Side-chain edits in a minibinder against a Helicobacter type I restriction endonuclease

The target is a Helicobacter type I restriction endonuclease, possibly a single domain of it: MNSLCEITSSKRIFYSEYVEYGIPFYRSKEIIEFSKGNNPQNELFIDENKYNDIANKFGVPQANDILLTSVGTLGIPYLVPKDKKFYFKDGNLTWFKNFKNITSLFLFYWFKSPQGKEKLDSIAIGSTQQALTIAALKAVNIHLPHTDIIRILNEQLNGIQNKIENNTKQIQNLQAMRDMLLKAIFA

The starting minibinder is: MSSRDKDRADLRLIRRKLAEIFQIAGNATGDEDKDDVIERIRKLIRELREILARIDRRAERDAENAN

Backbone model:
């Protein structure tokens, strides 16, 4: 896995740095809700100046990066959508970026596959609360398909994924508007 | 079934077909019949495109009815 992408973590954000409004700051519980197709409730935020400082010094998640839950409810991947500004909590989420030779979609669906789930279960450590370490994830060997298959996936599925994301956002926005209108009727 | 319920169902179907495409690709580990694997993947991609077109046609009809 180490040869396919960079595997790392975010920089720590202290509790005193959370703000009421700003850039979304996601924990594992928000990532889990996104994987279910839900919008999370009671999000945390950080200041935009703090976000920009992190972006300039260290980098922030970009479209098609993957976040993986790596402690507790582990092994749930999140594909970072286009045009989303956010940061995320260190310790319980692992960050996959700078993909080589494959699209991030290949790794995303590998995590969702029976083979990927079984492999992650086999390398998890701990008894009561299980964890996936960055070192263990880097050592996972993933068999790549034939070069012609990789080319087809890289060439033909990026446009499809963008359309899926746009339609998902549109449905979520219409749902949020309906919920706001229902609140207004009862208010 | 509302248009939004149909769109949600179609998006779930698309996600299942994507998972199938990547499972077929990841399981193509031997030297056997690469061209057969490619054709299976291409068929699934064509089906995905048809489902996306169905979502787009519903959106176009909804916009026309709003005018």
């Amino acid at each position: 896995m180490n040869s396919l992408c960079e595997i790392t973590s975010s920089k720590r954000i202290f509790y005193s740095e959370y703000v009421e409004y700003g850039i979304p700051f996601y924990r594992s519980k928000e990532i889990i809700e996104f994987s279910k197709g839900n919008n999370p409730q009671n999000e945390l935020f950080i200041d935009e100046n703090k976000y920009n400082d992190i972006a300039n010094k260290f980098g922030v998640p970009q479209a098609n990066d993957i976040l993986l839950t790596s402690v507790g409810t582990l092994g749930i991947p999140y594909l970072v959508p286009k045009d989303k500004k956010f940061y995320f909590k260190d310790g319980n989420l692992t960050w996959f970026k700078n993909f080589k030779n494959i699209t991030s979609l290949f790794l995303f669906y590998w995590f969702k596959s029976p083979q990927g789930k079984e492999k992650l279960d086999s390398i998890a450590i701990g008894s009561t609360q299980q964890a996936l370490t960055i070192a263990a994830l880097k050592a996972v060997n993933i068999h790549l398909p034939h070069t012609d298959i990789i080319r087809i996936l890289n060439e033909q599925l990026n446009g499809i994924q963008n359309k899926i994301e746009n339609n998902t956002k549109q449905i979520q926005n219409l749902q949020a508007m309906r919920d706001m209108l229902l609140k207004a009727i009862f208010a | 079934m509302s248009s939004r319920d149909k769109d949600r169902a179609d998006l779930r179907l698309i996600r299942r077909k994507l998972a199938e495409i990547f499972q077929i690709a990841g399981n193509a580990t031997g030297d056997e019949d690469k061209d057969d694997v490619i054709e299976r993947i291409r068929k699934l991609i064509r089906e995905l495109r048809e489902i996306l077109a169905r979502i787009d046609r519903r959106a176009e009809r909804d916009a026309e009815n709003a005018n």

All structures and binding outcomes here are computational predictions, with no experimental measurement behind them.

The first trial puts leucine in place of the binder's Thr29, a loop residue resting against the target's His143. How would it fare against the reference, the best design so far and for now the starting one? Likely on par, so the edit is not kept. Leucine finds no lasting partner, which suggests that the His143 contact matters little.

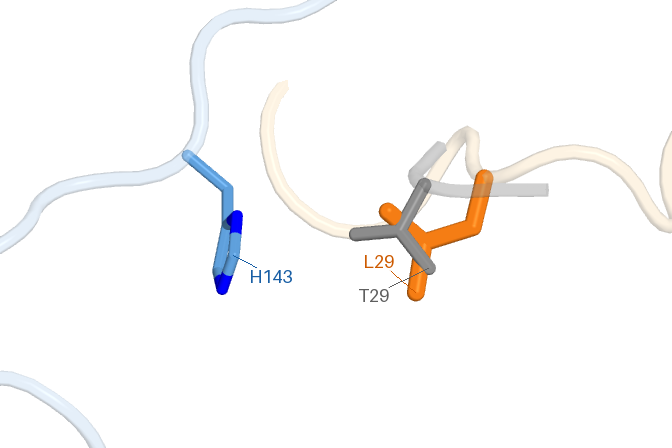
Leucine in place of Thr29 near the target's His143, with the old side chain gray, the new one orange and the target residue blue. Each close-up shows one of several predicted models, with close polar atoms joined by dashes; only those that persist from model to model count as bonds in the text.

Asn65, in the binder's second helix, has no stable contact with the target. Where does a variant with aspartate in its place stand? Level with the reference in predicted binding, and Asn65 stays. Aspartate also makes no lasting contact, so its charge is probably too remote to matter.

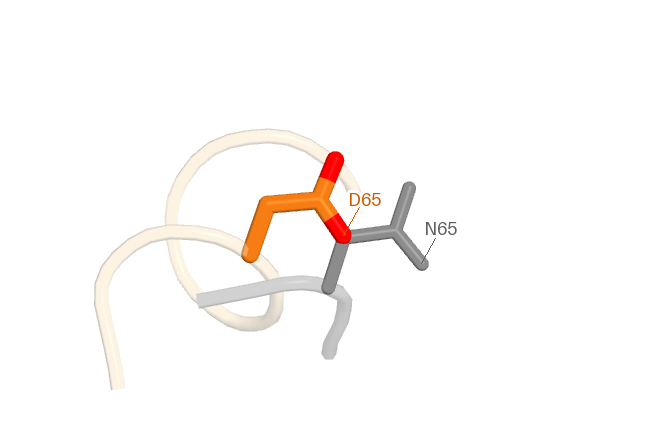
Aspartate in place of Asn65, with no target residue near enough to draw.

In the same helix, Leu52 lies against the target's Ile160 and Lys163, while Ile55 grazes its Asn167. Is the binder worse with phenylalanine in place of Leu52 and valine in place of Ile55? No, it is predicted to bind about the same, and neither edit is kept. The ring adds the target's Ile164 to leucine's partners, and valine still grazes Asn167. The binder's Arg4 also meets the target's Ile171, and its Asp56 forms a salt bridge with Lys163. Extra contacts need not make a better design.

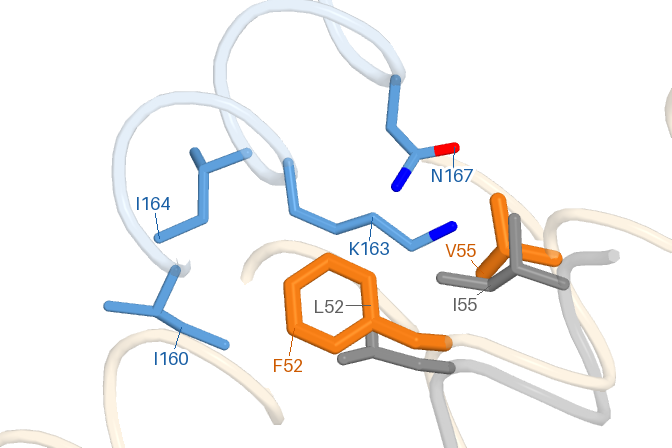
Phenylalanine in place of Leu52 and valine in place of Ile55, with the target's Ile160, Lys163, Ile164 and Asn167.

In the binder's first helix, Arg8 leans on the target's Ile171 and Gln23 just reaches its Gln115. How would alanine in place of each fare? Likely on par with the reference, which stands. Ala8 only brushes Ile171, Ala23 has no regular partner, and the binder's Thr29 leaves the target's His143. Neither long side chain seems essential.

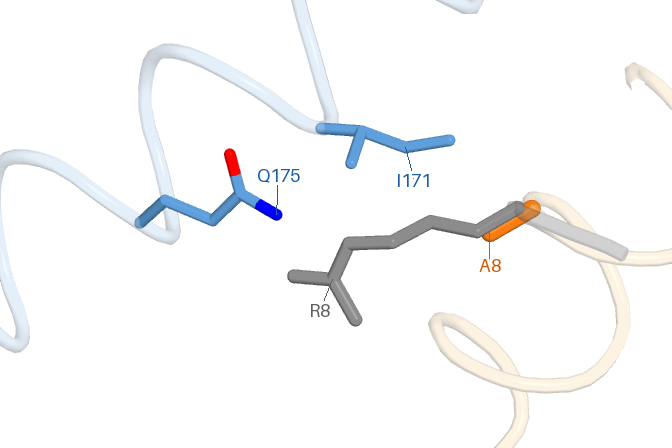
Alanine in place of Arg8, with the target's Ile171 and Gln175.

The binder's Ile41, in the second helix, lightly touches the target's Ile149, Ile152 and Leu153. In which direction does tryptophan in its place push predicted binding? Steeply downward, and the edit is dropped. No reliable bound arrangement emerges, so the new contacts are unknown. The bulky ring probably cannot fit where isoleucine does.

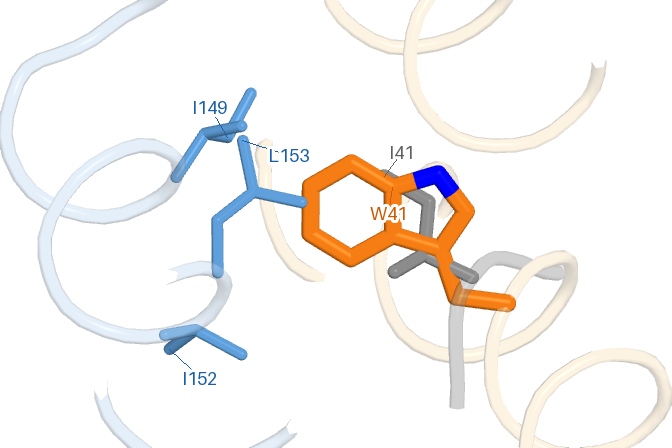
Tryptophan in place of Ile41, with the target's Ile149, Ile152 and Leu153.

Phe22, in the binder's first helix, nestles among the target's Leu105, Phe106, Tyr109, Leu153 and Leu157. How would the binder fare with aspartate in its place? Likely far worse than the reference, so Phe22 stays. The binder can no longer be placed on the target with confidence. Aspartate would presumably leave this hydrophobic pocket underfilled while burying a charge away from water.

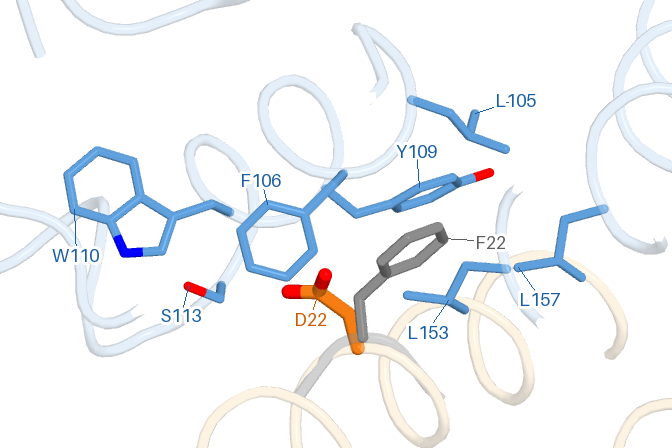
Aspartate in place of Phe22, with target residues including Leu105, Phe106, Tyr109, Leu153 and Leu157.

Also in the first helix, Arg15 hydrogen-bonds to the target's Thr168, and Ala25 sits against its Pro145. Where does a variant with valine in place of Arg15 and phenylalanine in place of Ala25 stand? Far behind the reference in predicted binding, and both edits are dropped. The modelled complex is too uncertain to show new contacts. A lost hydrogen bond, crowding near Pro145, or both could be responsible.

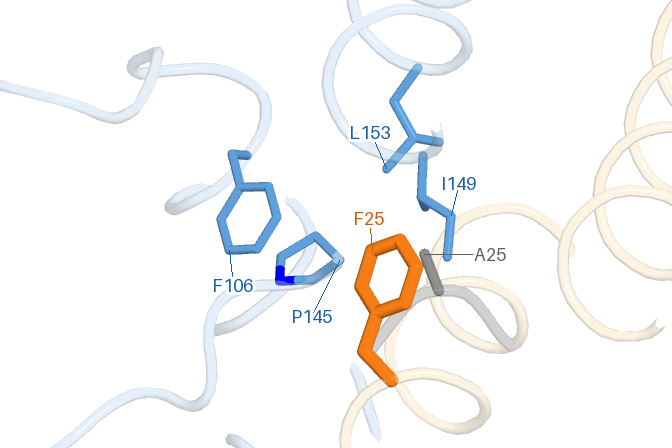
Phenylalanine in place of Ala25, with the target's Phe106, Pro145, Ile149 and Leu153.

Is the binder worse with proline in place of Leu52, the second-helix residue against the target's Ile160 and Lys163? No, it is expected to bind about the same, and leucine stays. Proline retains only Lys163. Elsewhere, the binder's Arg49 reaches Ile160 and its Asp56 hydrogen-bonds to the target's Asn167, while the binder's Arg8 loses the target's Ile171. Proline usually disturbs a helix, but with phenylalanine also tolerated, this position appears undemanding.

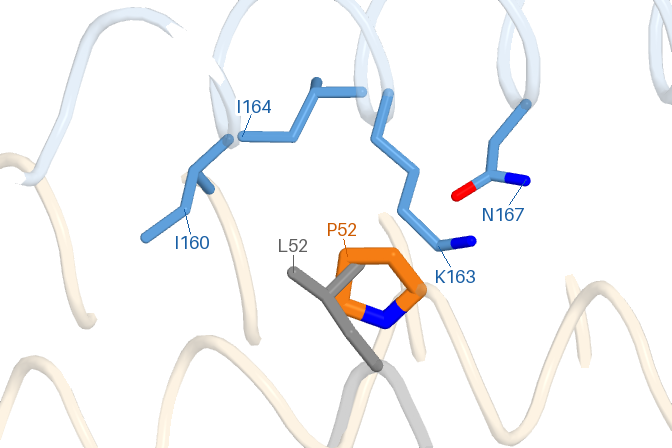
Proline in place of Leu52, with the target's Ile160, Lys163, Ile164 and Asn167.

Early in the binder's first helix, Arg4 skims the target's Ile171 and Leu174, and Asp7 rests on Ile171. In which direction do isoleucine in place of Arg4 and threonine in place of Asp7 push predicted binding? Upward, and this variant becomes the reference. Ile4 settles against Leu174, while Thr7 keeps the contact with Ile171. Uncharged side chains plausibly suit this hydrophobic patch better, though neither edit can be credited alone.

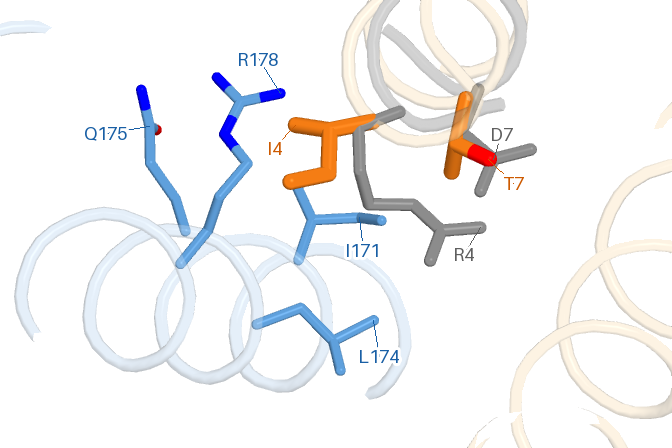
Isoleucine in place of Arg4 and threonine in place of Asp7, with the target's Ile171, Leu174, Gln175 and Arg178.

Leu48, in the binder's second helix, contacts the target's Ile160. How would phenylalanine in its place fare? Likely on par with the new reference, so it is not kept. The ring reaches the target's Leu157 as well as Ile160, and the binder's Phe22 picks up the target's Thr103. Leucine apparently supplies enough hydrophobic surface already.

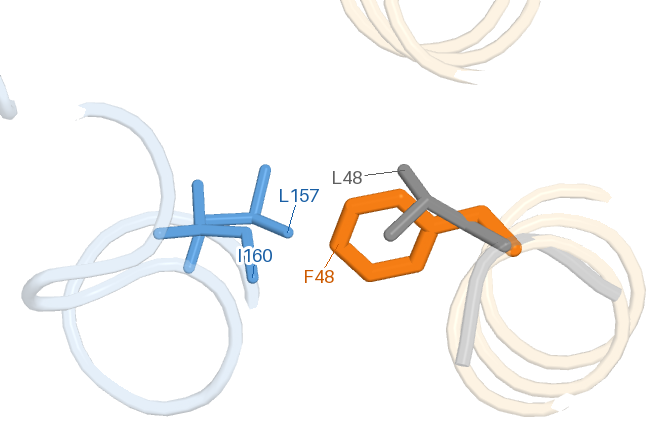
Phenylalanine in place of Leu48, with the target's Leu157 and Ile160.

Val37, in the same helix, presses on the target's Ile149. Where does a variant with alanine in its place stand? Ahead of the reference in predicted binding, and the edit is carried forward. Alanine hardly reaches Ile149, but the target's His146 gains a backbone-to-backbone hydrogen bond with the binder's Ala28 and a hydrogen bond with the binder's Asp31. The smaller side chain may let the binder's loop region settle closer. The gain comes despite the binder's Arg8 now lying near the target's Arg178, which is also positive.

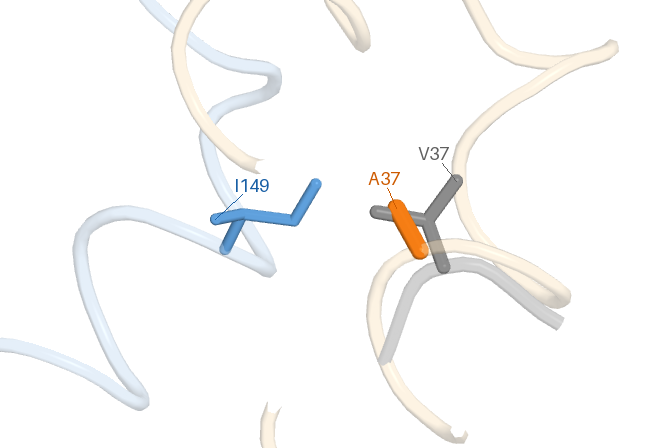
Alanine in place of Val37, with the target's Ile149.

Besides lying near that charge, the binder's Arg8 touches the target's Ile171 and hydrogen-bonds to its Gln175. Glu64, in the binder's second helix, has no lasting target partner. Is the binder worse with isoleucine in place of Arg8 and arginine in place of Glu64? No, computed binding is about the same, and the reference stands. Ile8 keeps the Ile171 contact, and Arg64 stays unengaged. Relief from repulsion may offset the lost hydrogen bond, or, as the earlier alanine suggests, position 8 may simply matter little.

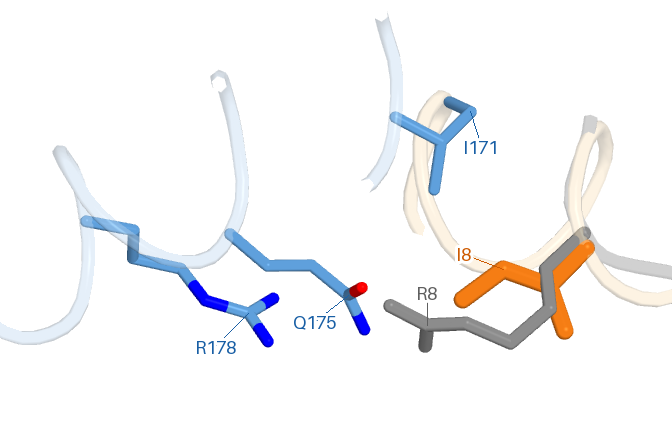
Isoleucine in place of Arg8, with the target's Ile171, Gln175 and Arg178.

Ile14, in the binder's first helix, lies against the target's Ile164. In which direction does alanine in its place push predicted binding? Upward, and the edit joins the reference. Alanine still meets Ile164. The binder's Arg15, Ile21 and Phe22 gain contacts with the target's Ile164, Leu157 and Thr103, respectively, although its Gln23 loses a hydrogen bond to the target's Gln115. Less bulk here probably lets the helix sit more snugly.

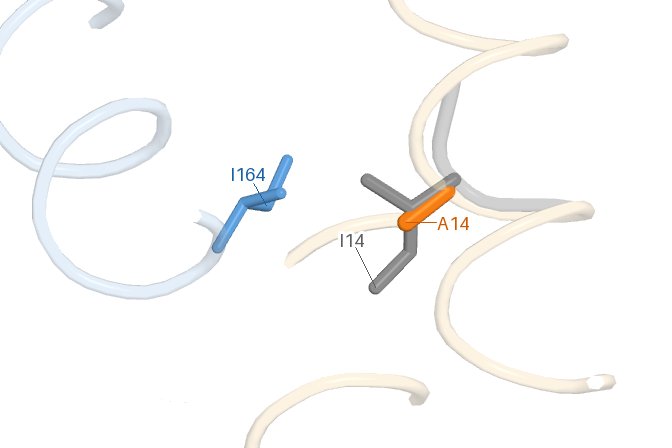
Alanine in place of Ile14, with the target's Ile164.

Further along that helix, Gln23 now only brushes the target's Ser113 and Gln115. How would methionine in its place fare? Likely on par with the reference, so glutamine stays. Like alanine before it, methionine holds no stable contact, suggesting a position at the margin of the interface.

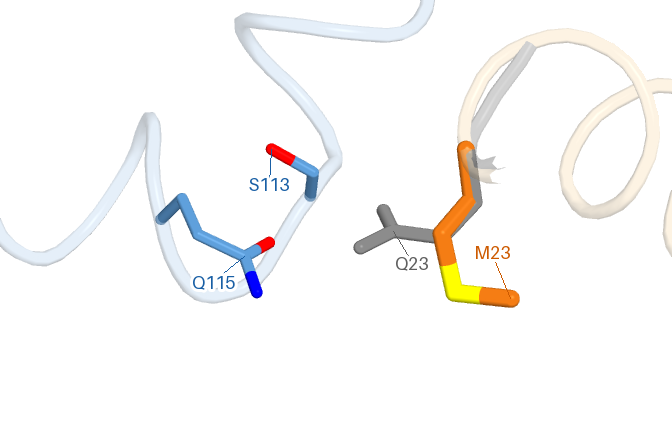
Methionine in place of Gln23, with the target's Ser113 and Gln115.

The binder's Arg15 touches the target's Ile164 and hydrogen-bonds to its Thr168, while Ile45, in the binder's second helix, lies across the target's Gln156 and Leu157. Where does a variant with proline in place of Arg15 and asparagine in place of Ile45 stand? Far behind the reference in predicted binding, and neither edit is kept. Pro15 merely grazes the target's Tyr109, and Asn45 skims its Gln156, Leu157 and Ile160. The binder's Ile4 loses the target's Arg178, while the binder's Leu18 gains Ile160 and its Arg49 shifts a hydrogen bond to the backbone of Gln156. Proline may distort the first helix, and polar asparagine may suit Leu157 poorly, but their effects cannot be separated.

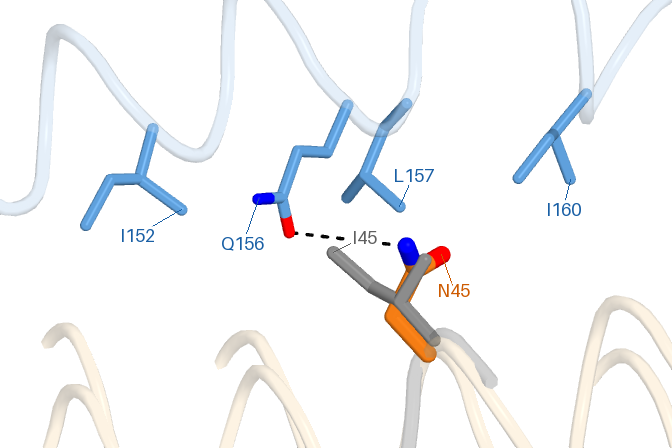
Asparagine in place of Ile45, with the target's Ile152, Gln156, Leu157 and Ile160.

The best design overall carries isoleucine in place of Arg4, threonine in place of Asp7, and alanine in place of both Ile14 and Val37. Its interface is modelled with confidence, and it is predicted to bind far better than the start.

Its sequence is: MSSIDKTRADLRLARRKLAEIFQIAGNATGDEDKDDAIERIRKLIRELREILARIDRRAERDAENAN

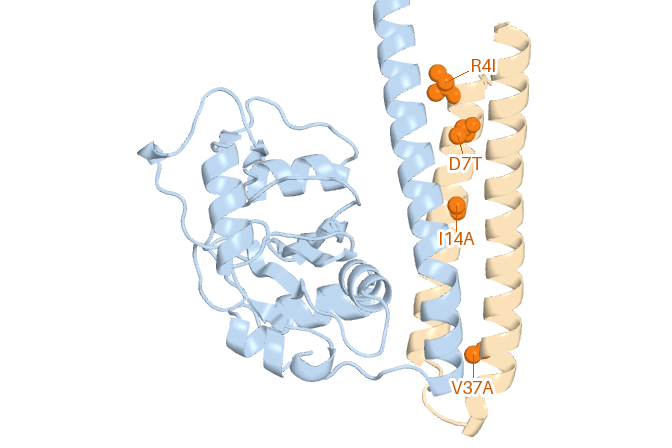
The whole final complex, with the target pale blue, the binder pale orange and the side chains that differ from the start as orange spheres.

What does this target want from a binder? The predictions favor hydrophobic side chains along its helical surface. On the binder's first helix, aromatic Phe22 fills the pocket around the target's Phe106, Tyr109 and Leu157, supported by the binder's Leu18 and Ile21. On the second, Ile38, Ile45 and Leu48 cover the target's stretch from Ile149 to Ile160. The uncharged binder pair Ile4 and Thr7 is favored beside the target's Leu174 and Ile171. Polar links complete the modelled interface, joining the binder's Arg15, Lys34 and Arg49 to the target's Thr168, Asp148 and Gln156, respectively, and the binder's Ala28 and Asp31 to the target's His146.

The predictions also favor small side chains at binder positions 14 and 37, where alanine seems to let neighbors engage, whereas the edits tried at 8, 23, 29, 48, 52, 55, 64 and 65 change little. They argue against aspartate at 22 and tryptophan at 41, and against pairing valine at 15 with phenylalanine at 25, or proline at 15 with asparagine at 45.